Scientist: The target is a fibronectin type-III domain of human Contactin-4: PPEAVTIDEITDTTAQLSWRPGPDNHSPITMYVIQARTPFSVGWQAVSTVPELIDGKTFTATVVGLNPWVEYEFRTVAANVIGIGEPSRPSEKRRTEEA

The starting design is a 92-residue minibinder: SPIMEKKKDKDGNFIFLNATIEDGVLTIMMQTFINPEAQGEKNAGEDIPPETEQIPIKVKDIDKIEEKIEDLTEDQKEAVRKLVKKAKEALQ

The two are predicted to dock like this:
Amino acid sequence: PPEAVTIDEITDTTAQLSWRPGPDNHSPITMYVIQARTPFSVGWQAVSTVPELIDGKTFTATVVGLNPWVEYEFRTVAANVIGIGEPSRPSEKRRTEEA
Amino acid sequence: SPIMEKKKDKDGNFIFLNATIEDGVLTIMMQTFINPEAQGEKNAGEDIPPETEQIPIKVKDIDKIEEKIEDLTEDQKEAVRKLVKKAKEALQ
Repeated sequence: PPEAVTIDEITDTTAQLSWRPGPDNHSPITMYVIQARTPFSVGWQAVSTVPELIDGKTFTATVVGLNPWVEYEFRTVAANVIGIGEPSRPSEKRRTEEA
Repeated sequence: SPIMEKKKDKDGNFIFLNATIEDGVLTIMMQTFINPEAQGEKNAGEDIPPETEQIPIKVKDIDKIEEKIEDLTEDQKEAVRKLVKKAKEALQ
């Protein structure tokens, strides 16, 4: 799984994330997916990012479309052509800014 | 360059695709990340893994992709069609 998911910056509707790849294995990582959770969403949901498609050589992305003044936690999931790996540990919880 | 595609369906699920071409076979991996809001009360609080489907097709049969995806939703089919178009461009 990816490691060390951190929230580098947060605004009212965005969060800038970074992470590190997990231990090497036999299949190269082709993409990453970002998921988010809030107290209200009760489950993990994939979120929109810039870049829209995060290739396996990219370790930072900006989550967009977040709600202001909401507490979020984020995690990343790595995928290759065989399947997907276990999700990362969640980031710390952070609240977006007010609008 | 990686062959990837993304589509959000009408229920808010995210469909992610990636693919490789190896030994004359295009292998498409489709992961559908379920929108928990669409699942209702039944799955509240559960960590739902993405639904995964692998779709292999020989490059020589790439024009027959529609036969391989008949059981998919229309949003999934559209995403696969876009990915196949990218794959055809990569083969030129």

Where do they meet?

Colleague: The binder's strands cover target Met31, Val33, Ala46, Leu53 and the loop around Val81, while a binder loop reaches target Val42 and Arg75. All structures and outcomes here are computed predictions, untested by experiment.

Scientist: Binder Gln31, in strand 3, only grazes target Ala79, Asn80, Gly83 and Ile84. Is the binder worse with isoleucine in its place?

Colleague: No, it is predicted to bind better. Isoleucine rests against target Ile84, and a nonpolar side chain probably suits that patch better than an amide. This mutant becomes the parent sequence, the basis for further substitutions and comparisons.

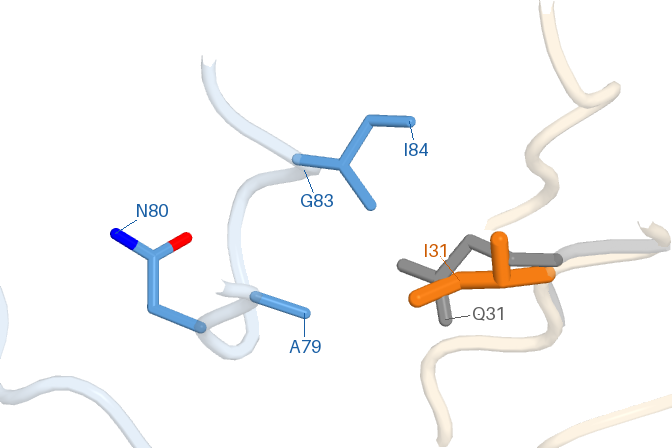
Isoleucine in place of Gln31 near target Ala79 and Ile84, with the old side chain gray, the new one orange and target residues blue. These views use one predicted model apiece and draw its polar contacts as dashes; only those that persist from model to model count as bonds in the text.

Scientist: Binder Phe33, in strand 3, lies against target Val33 and Gln35. Does a mutant with valine there outperform the parent sequence?

Colleague: No, it is predicted to underperform. Valine touches target Ala46 instead, and seems too short to cover the ring's patch.

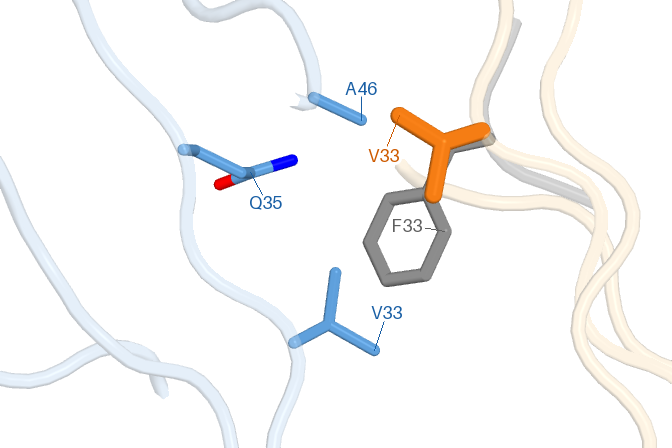
Valine in place of binder Phe33, with target Val33, Gln35 and Ala46.

Scientist: Binder Asn18, in strand 2, hydrogen-bonds to target Thr30 and touches target Met31. True or false: valine in its place strengthens binding.

Colleague: False; predicted binding is essentially unchanged. Valine still touches Thr30, suggesting the hydrogen bond is dispensable here.

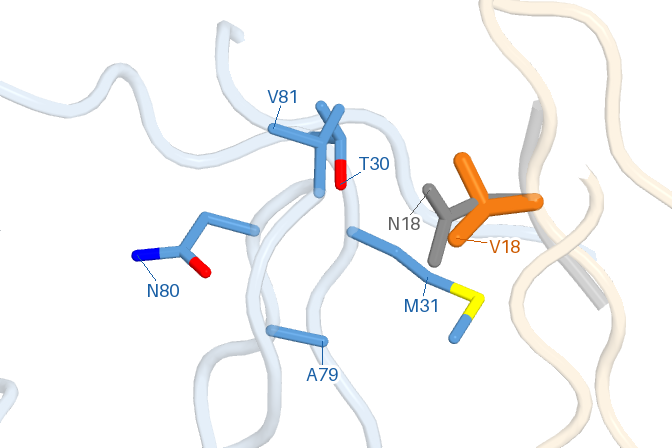
Valine in place of Asn18, with target Thr30, Met31 and Val81.

Scientist: Binder Gln54, in strand 4, hydrogen-bonds to the backbone of target Val81. Would tyrosine there hurt?

Colleague: No real effect is expected. Tyrosine bonds to the backbone of target Ile82 instead, perhaps an even trade.

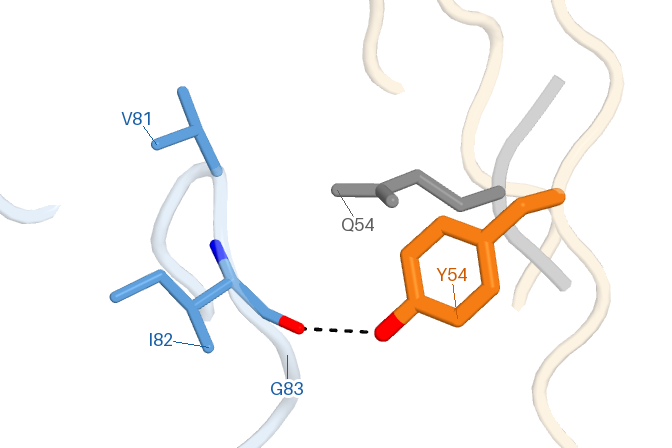
Tyrosine in place of Gln54, with target Val81, Ile82 and Gly83.

Scientist: Binder Asp47, in a loop, forms a salt bridge with target Arg75. Does glutamate in its place reduce the hold?

Colleague: No, the modelled hold is unaffected. Glutamate keeps the charge and the bridge, and the loop apparently accommodates its extra length.

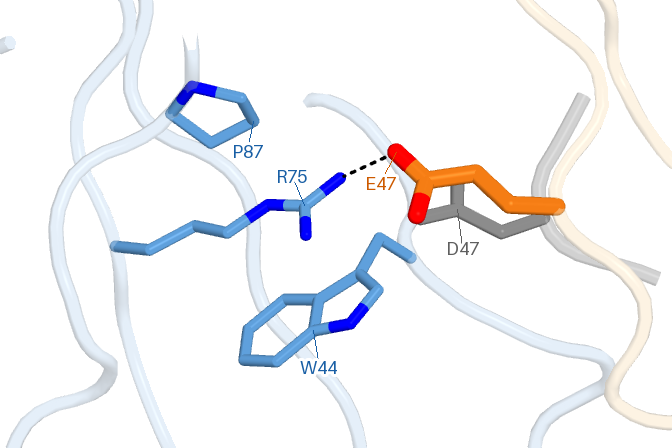
Glutamate in place of Asp47, with target Trp44, Arg75 and Pro87.

Scientist: Binder Met4, in strand 1, sits against target Met31, Leu53 and Asp55. Is the binder worse with valine there?

Colleague: Yes, it is predicted to bind worse. Valine keeps the first two contacts but misses Asp55, and strand 3 loses some packing. Methionine's reach probably matters.

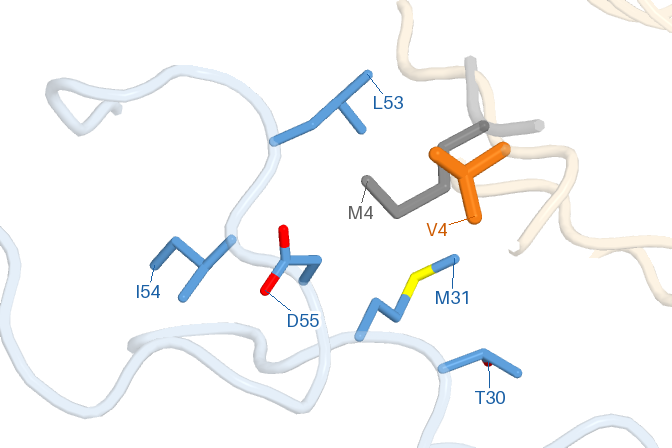
Valine in place of Met4, with target Met31, Leu53 and Asp55.

Scientist: Binder Glu5, next along, just brushes target Leu53. Is it correct that asparagine in its place beats the parent sequence?

Colleague: No, computed performance is on par. Asparagine hardly meets Leu53 either, so this position seems peripheral.

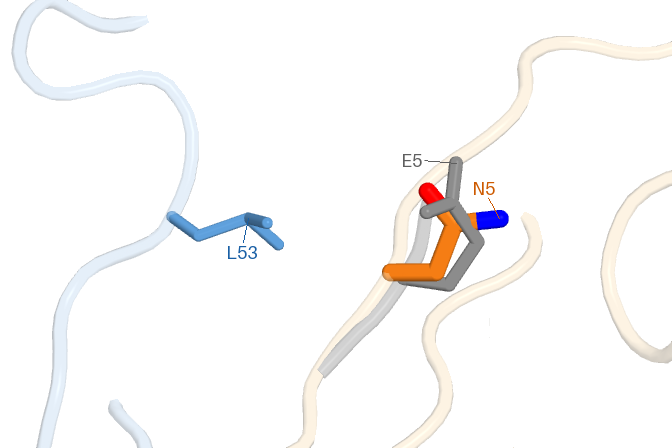
Asparagine in place of Glu5, with target Leu53.

Scientist: Binder Thr20, in strand 2, contacts target Val81. True or false: glutamate in place of Thr20 strengthens binding.

Colleague: True, predicted binding improves. Glutamate still contacts Val81, while binder Asn18 gains contact with target Asn80 and Val81, including a hydrogen bond to the latter's backbone. Removing the branched threonine may let the strand settle against that loop. Glu20 joins Ile31 in the parent sequence.

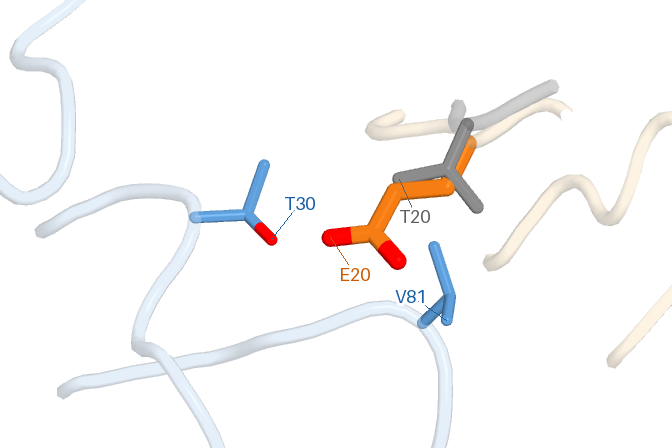
Glutamate in place of Thr20, with target Thr30 and Val81.

Scientist: Would methionine in place of binder Ile31, which leans on target Ile84, hurt binding?

Colleague: No, the prediction shows no real effect. Methionine reaches target Met31 and Ala79 as well as Ile84, but some contacts elsewhere disappear. Either nonpolar shape appears to serve.

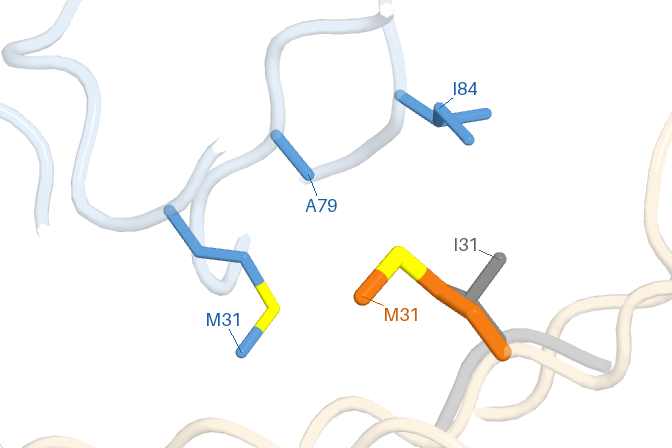
Methionine in place of binder Ile31, with target Met31, Ala79 and Ile84.

Scientist: Does alanine in place of binder Glu20, which touches target Val81, loosen the hold?

Colleague: No, the predicted hold is about the same. Alanine also touches Val81, so the earlier gain probably owes more to losing threonine than to adding charge. Glu20 stays.

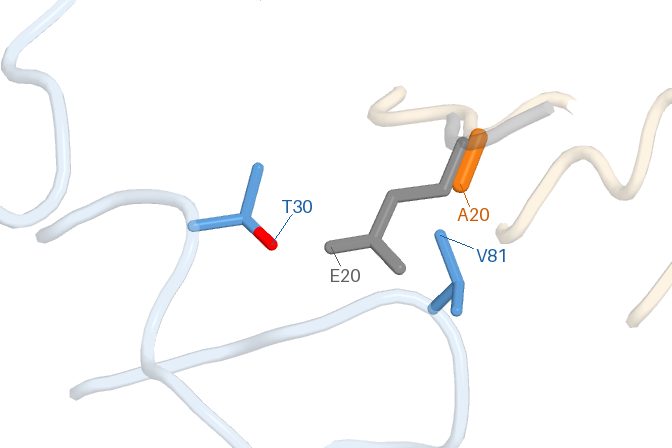
Alanine in place of Glu20, with target Thr30 and Val81.

Scientist: Binder Asn35, in a loop, skims target Gln45. Is the binder worse with leucine there?

Colleague: No, it is expected to bind about as well. Leucine makes fuller contact with Gln45, but covering a polar residue may offer little.

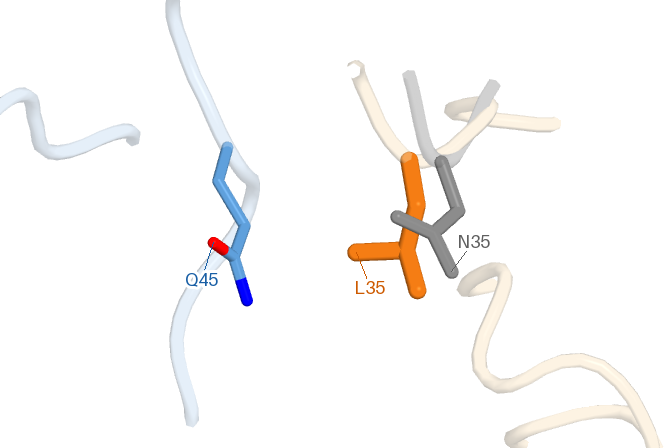
Leucine in place of Asn35, with target Gln45.

Scientist: Binder Ala44, also in a loop, scarcely meets target Val42. Does a mutant with proline in its place outperform the parent sequence?

Colleague: No, they are predicted to be level. The contact stays marginal, and the loop seems to tolerate the stiffer residue.

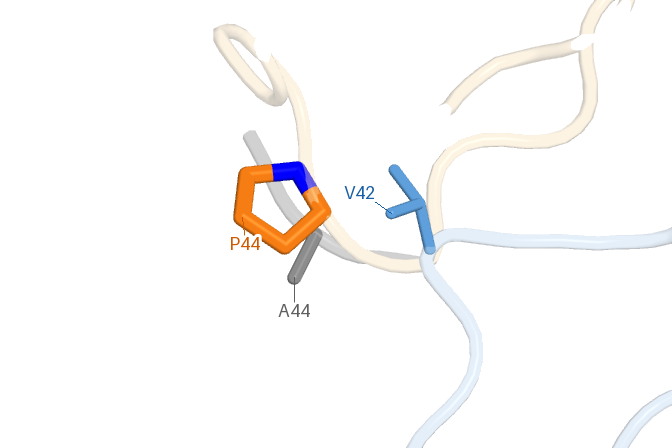
Proline in place of Ala44, with target Val42.

Scientist: Binder Ala19, in strand 2, only grazes target Val81. True or false: phenylalanine there strengthens binding.

Colleague: False; predicted binding gets far weaker. The ring hardly touches Val81, and binder Asn18 loses its packing against target Thr30 and Asn80 and its bond to the Val81 backbone. The bulk may distort the strand.

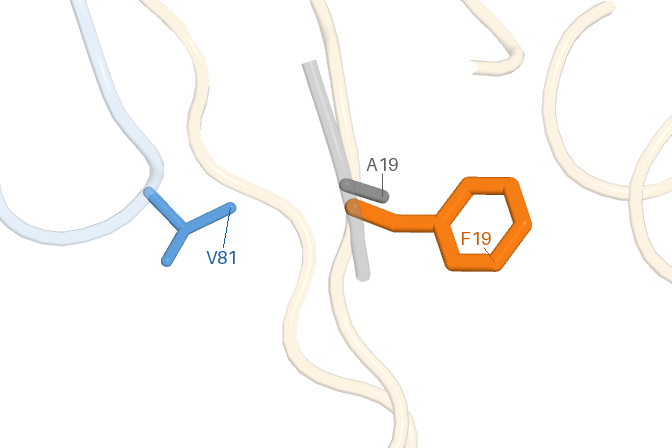
Phenylalanine in place of Ala19, with target Val81.

Scientist: Binder Phe14, in strand 2, rests on target Ala46. Would methionine in its place hurt?

Colleague: No, it is predicted to help. Methionine also rests on Ala46, so the contacts don't explain the gain, though a slimmer, flexible side chain may fit more easily. Met14 enters the parent sequence.

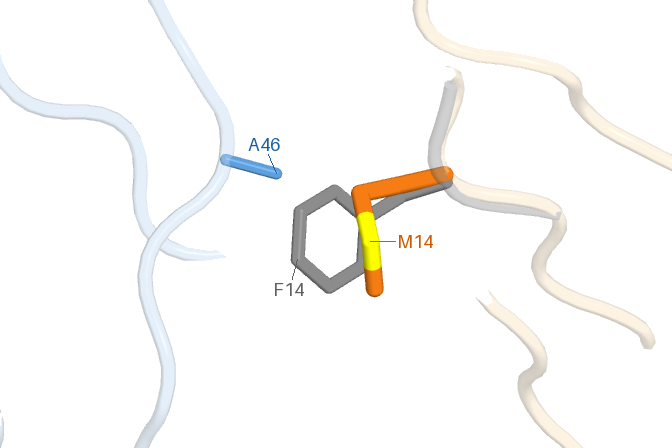
Methionine in place of Phe14, with target Ala46.

Scientist: Binder Met29, in strand 3, lies along target Val81, Ile82 and Gly83. Does tryptophan there reduce the hold?

Colleague: Yes, the modelled hold is greatly reduced. Tryptophan keeps Ile82 and Gly83 but loses Val81. Binder Asn18 also loses its bond to target Thr30, and binder Met4 its contact with target Ile54. The large rigid ring probably pushes the surfaces apart.

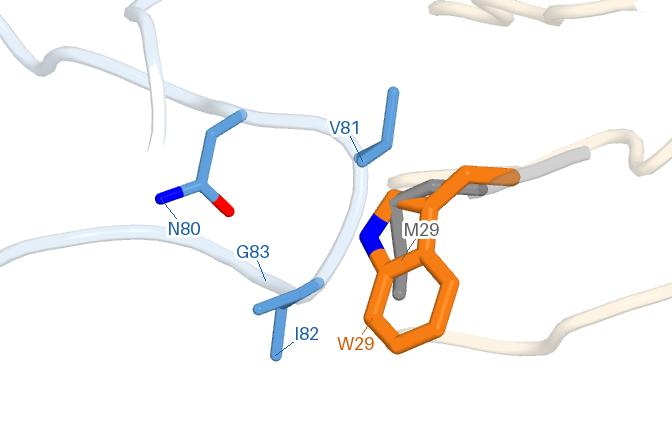
Tryptophan in place of Met29, with target Val81, Ile82 and Gly83.

Scientist: Is the binder worse with glutamine in place of its Met14, which contacts target Ala46?

Colleague: No, predicted binding is similar. Glutamine keeps the contact and adds a hydrogen bond to the Ala46 backbone, suggesting shape matters more here than polarity.

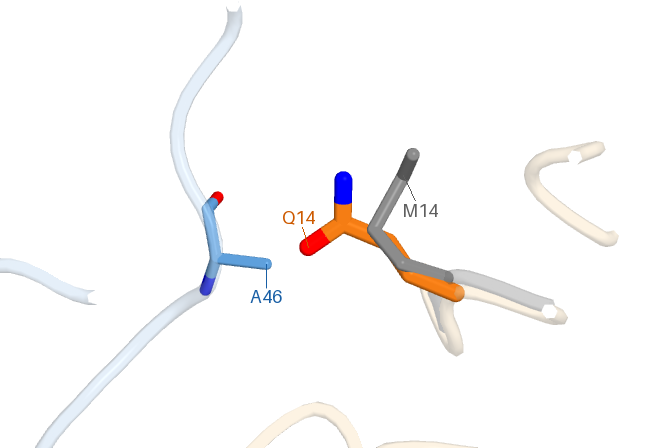
Glutamine in place of Met14, with target Ala46.

Scientist: Binder Asp47 still pairs with target Arg75. Does a mutant with phenylalanine there outperform the parent sequence?

Colleague: No, it is predicted to do far worse. The ring lies against target Arg75 and Pro87, but the salt bridge is gone. Since glutamate is tolerated, negative charge is probably what counts.

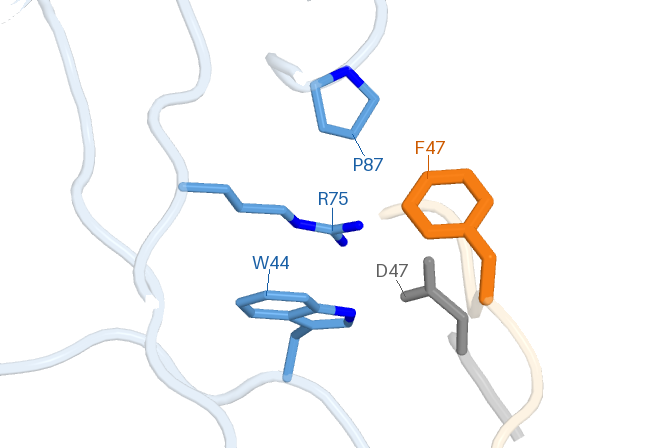
Phenylalanine in place of Asp47, with target Trp44, Arg75 and Pro87.

Scientist: Which design is best overall?

Colleague: The one with isoleucine in place of Gln31, glutamate in place of Thr20 and methionine in place of Phe14. It is predicted to bind far better than the start, with a confidently modelled interface. Its sequence is: SPIMEKKKDKDGNMIFLNAEIEDGVLTIMMITFINPEAQGEKNAGEDIPPETEQIPIKVKDIDKIEEKIEDLTEDQKEAVRKLVKKAKEALQ

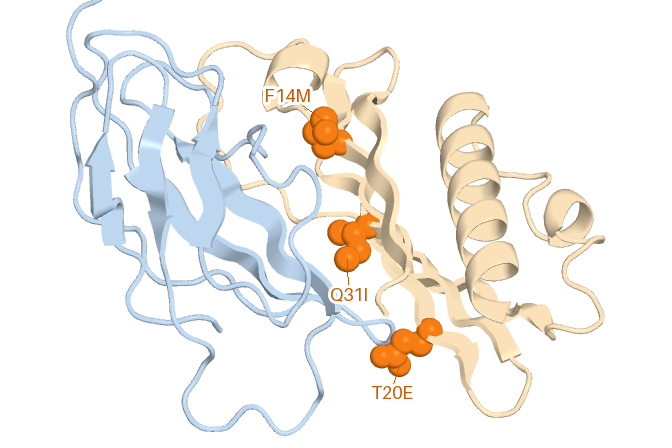
The final complex, with the target pale blue, the binder pale orange and side chains that differ from the start as orange spheres.

Scientist: So what does this target want from a binder?

Colleague: The predictions favor a largely nonpolar strand face. Binder Met4 and Phe16 cover target Met31 and Leu53, although Phe16 is never varied. Binder Met29 follows target Val81 to Gly83, isoleucine or methionine at binder position 31 meets target Ile84, and the ring of binder Phe33 covers target Val33 and Gln35. Beside that face, they favor an acidic residue at binder position 47 for target Arg75, flexible methionine or glutamine at 14, and glutamate or alanine over threonine at 20.

They argue against shortening binder positions 4 or 33 to valine, putting bulky rings at 19 or 29, and trading the charge at 47 for a ring. Extra contacts alone, as with leucine at 35, need not improve predicted binding.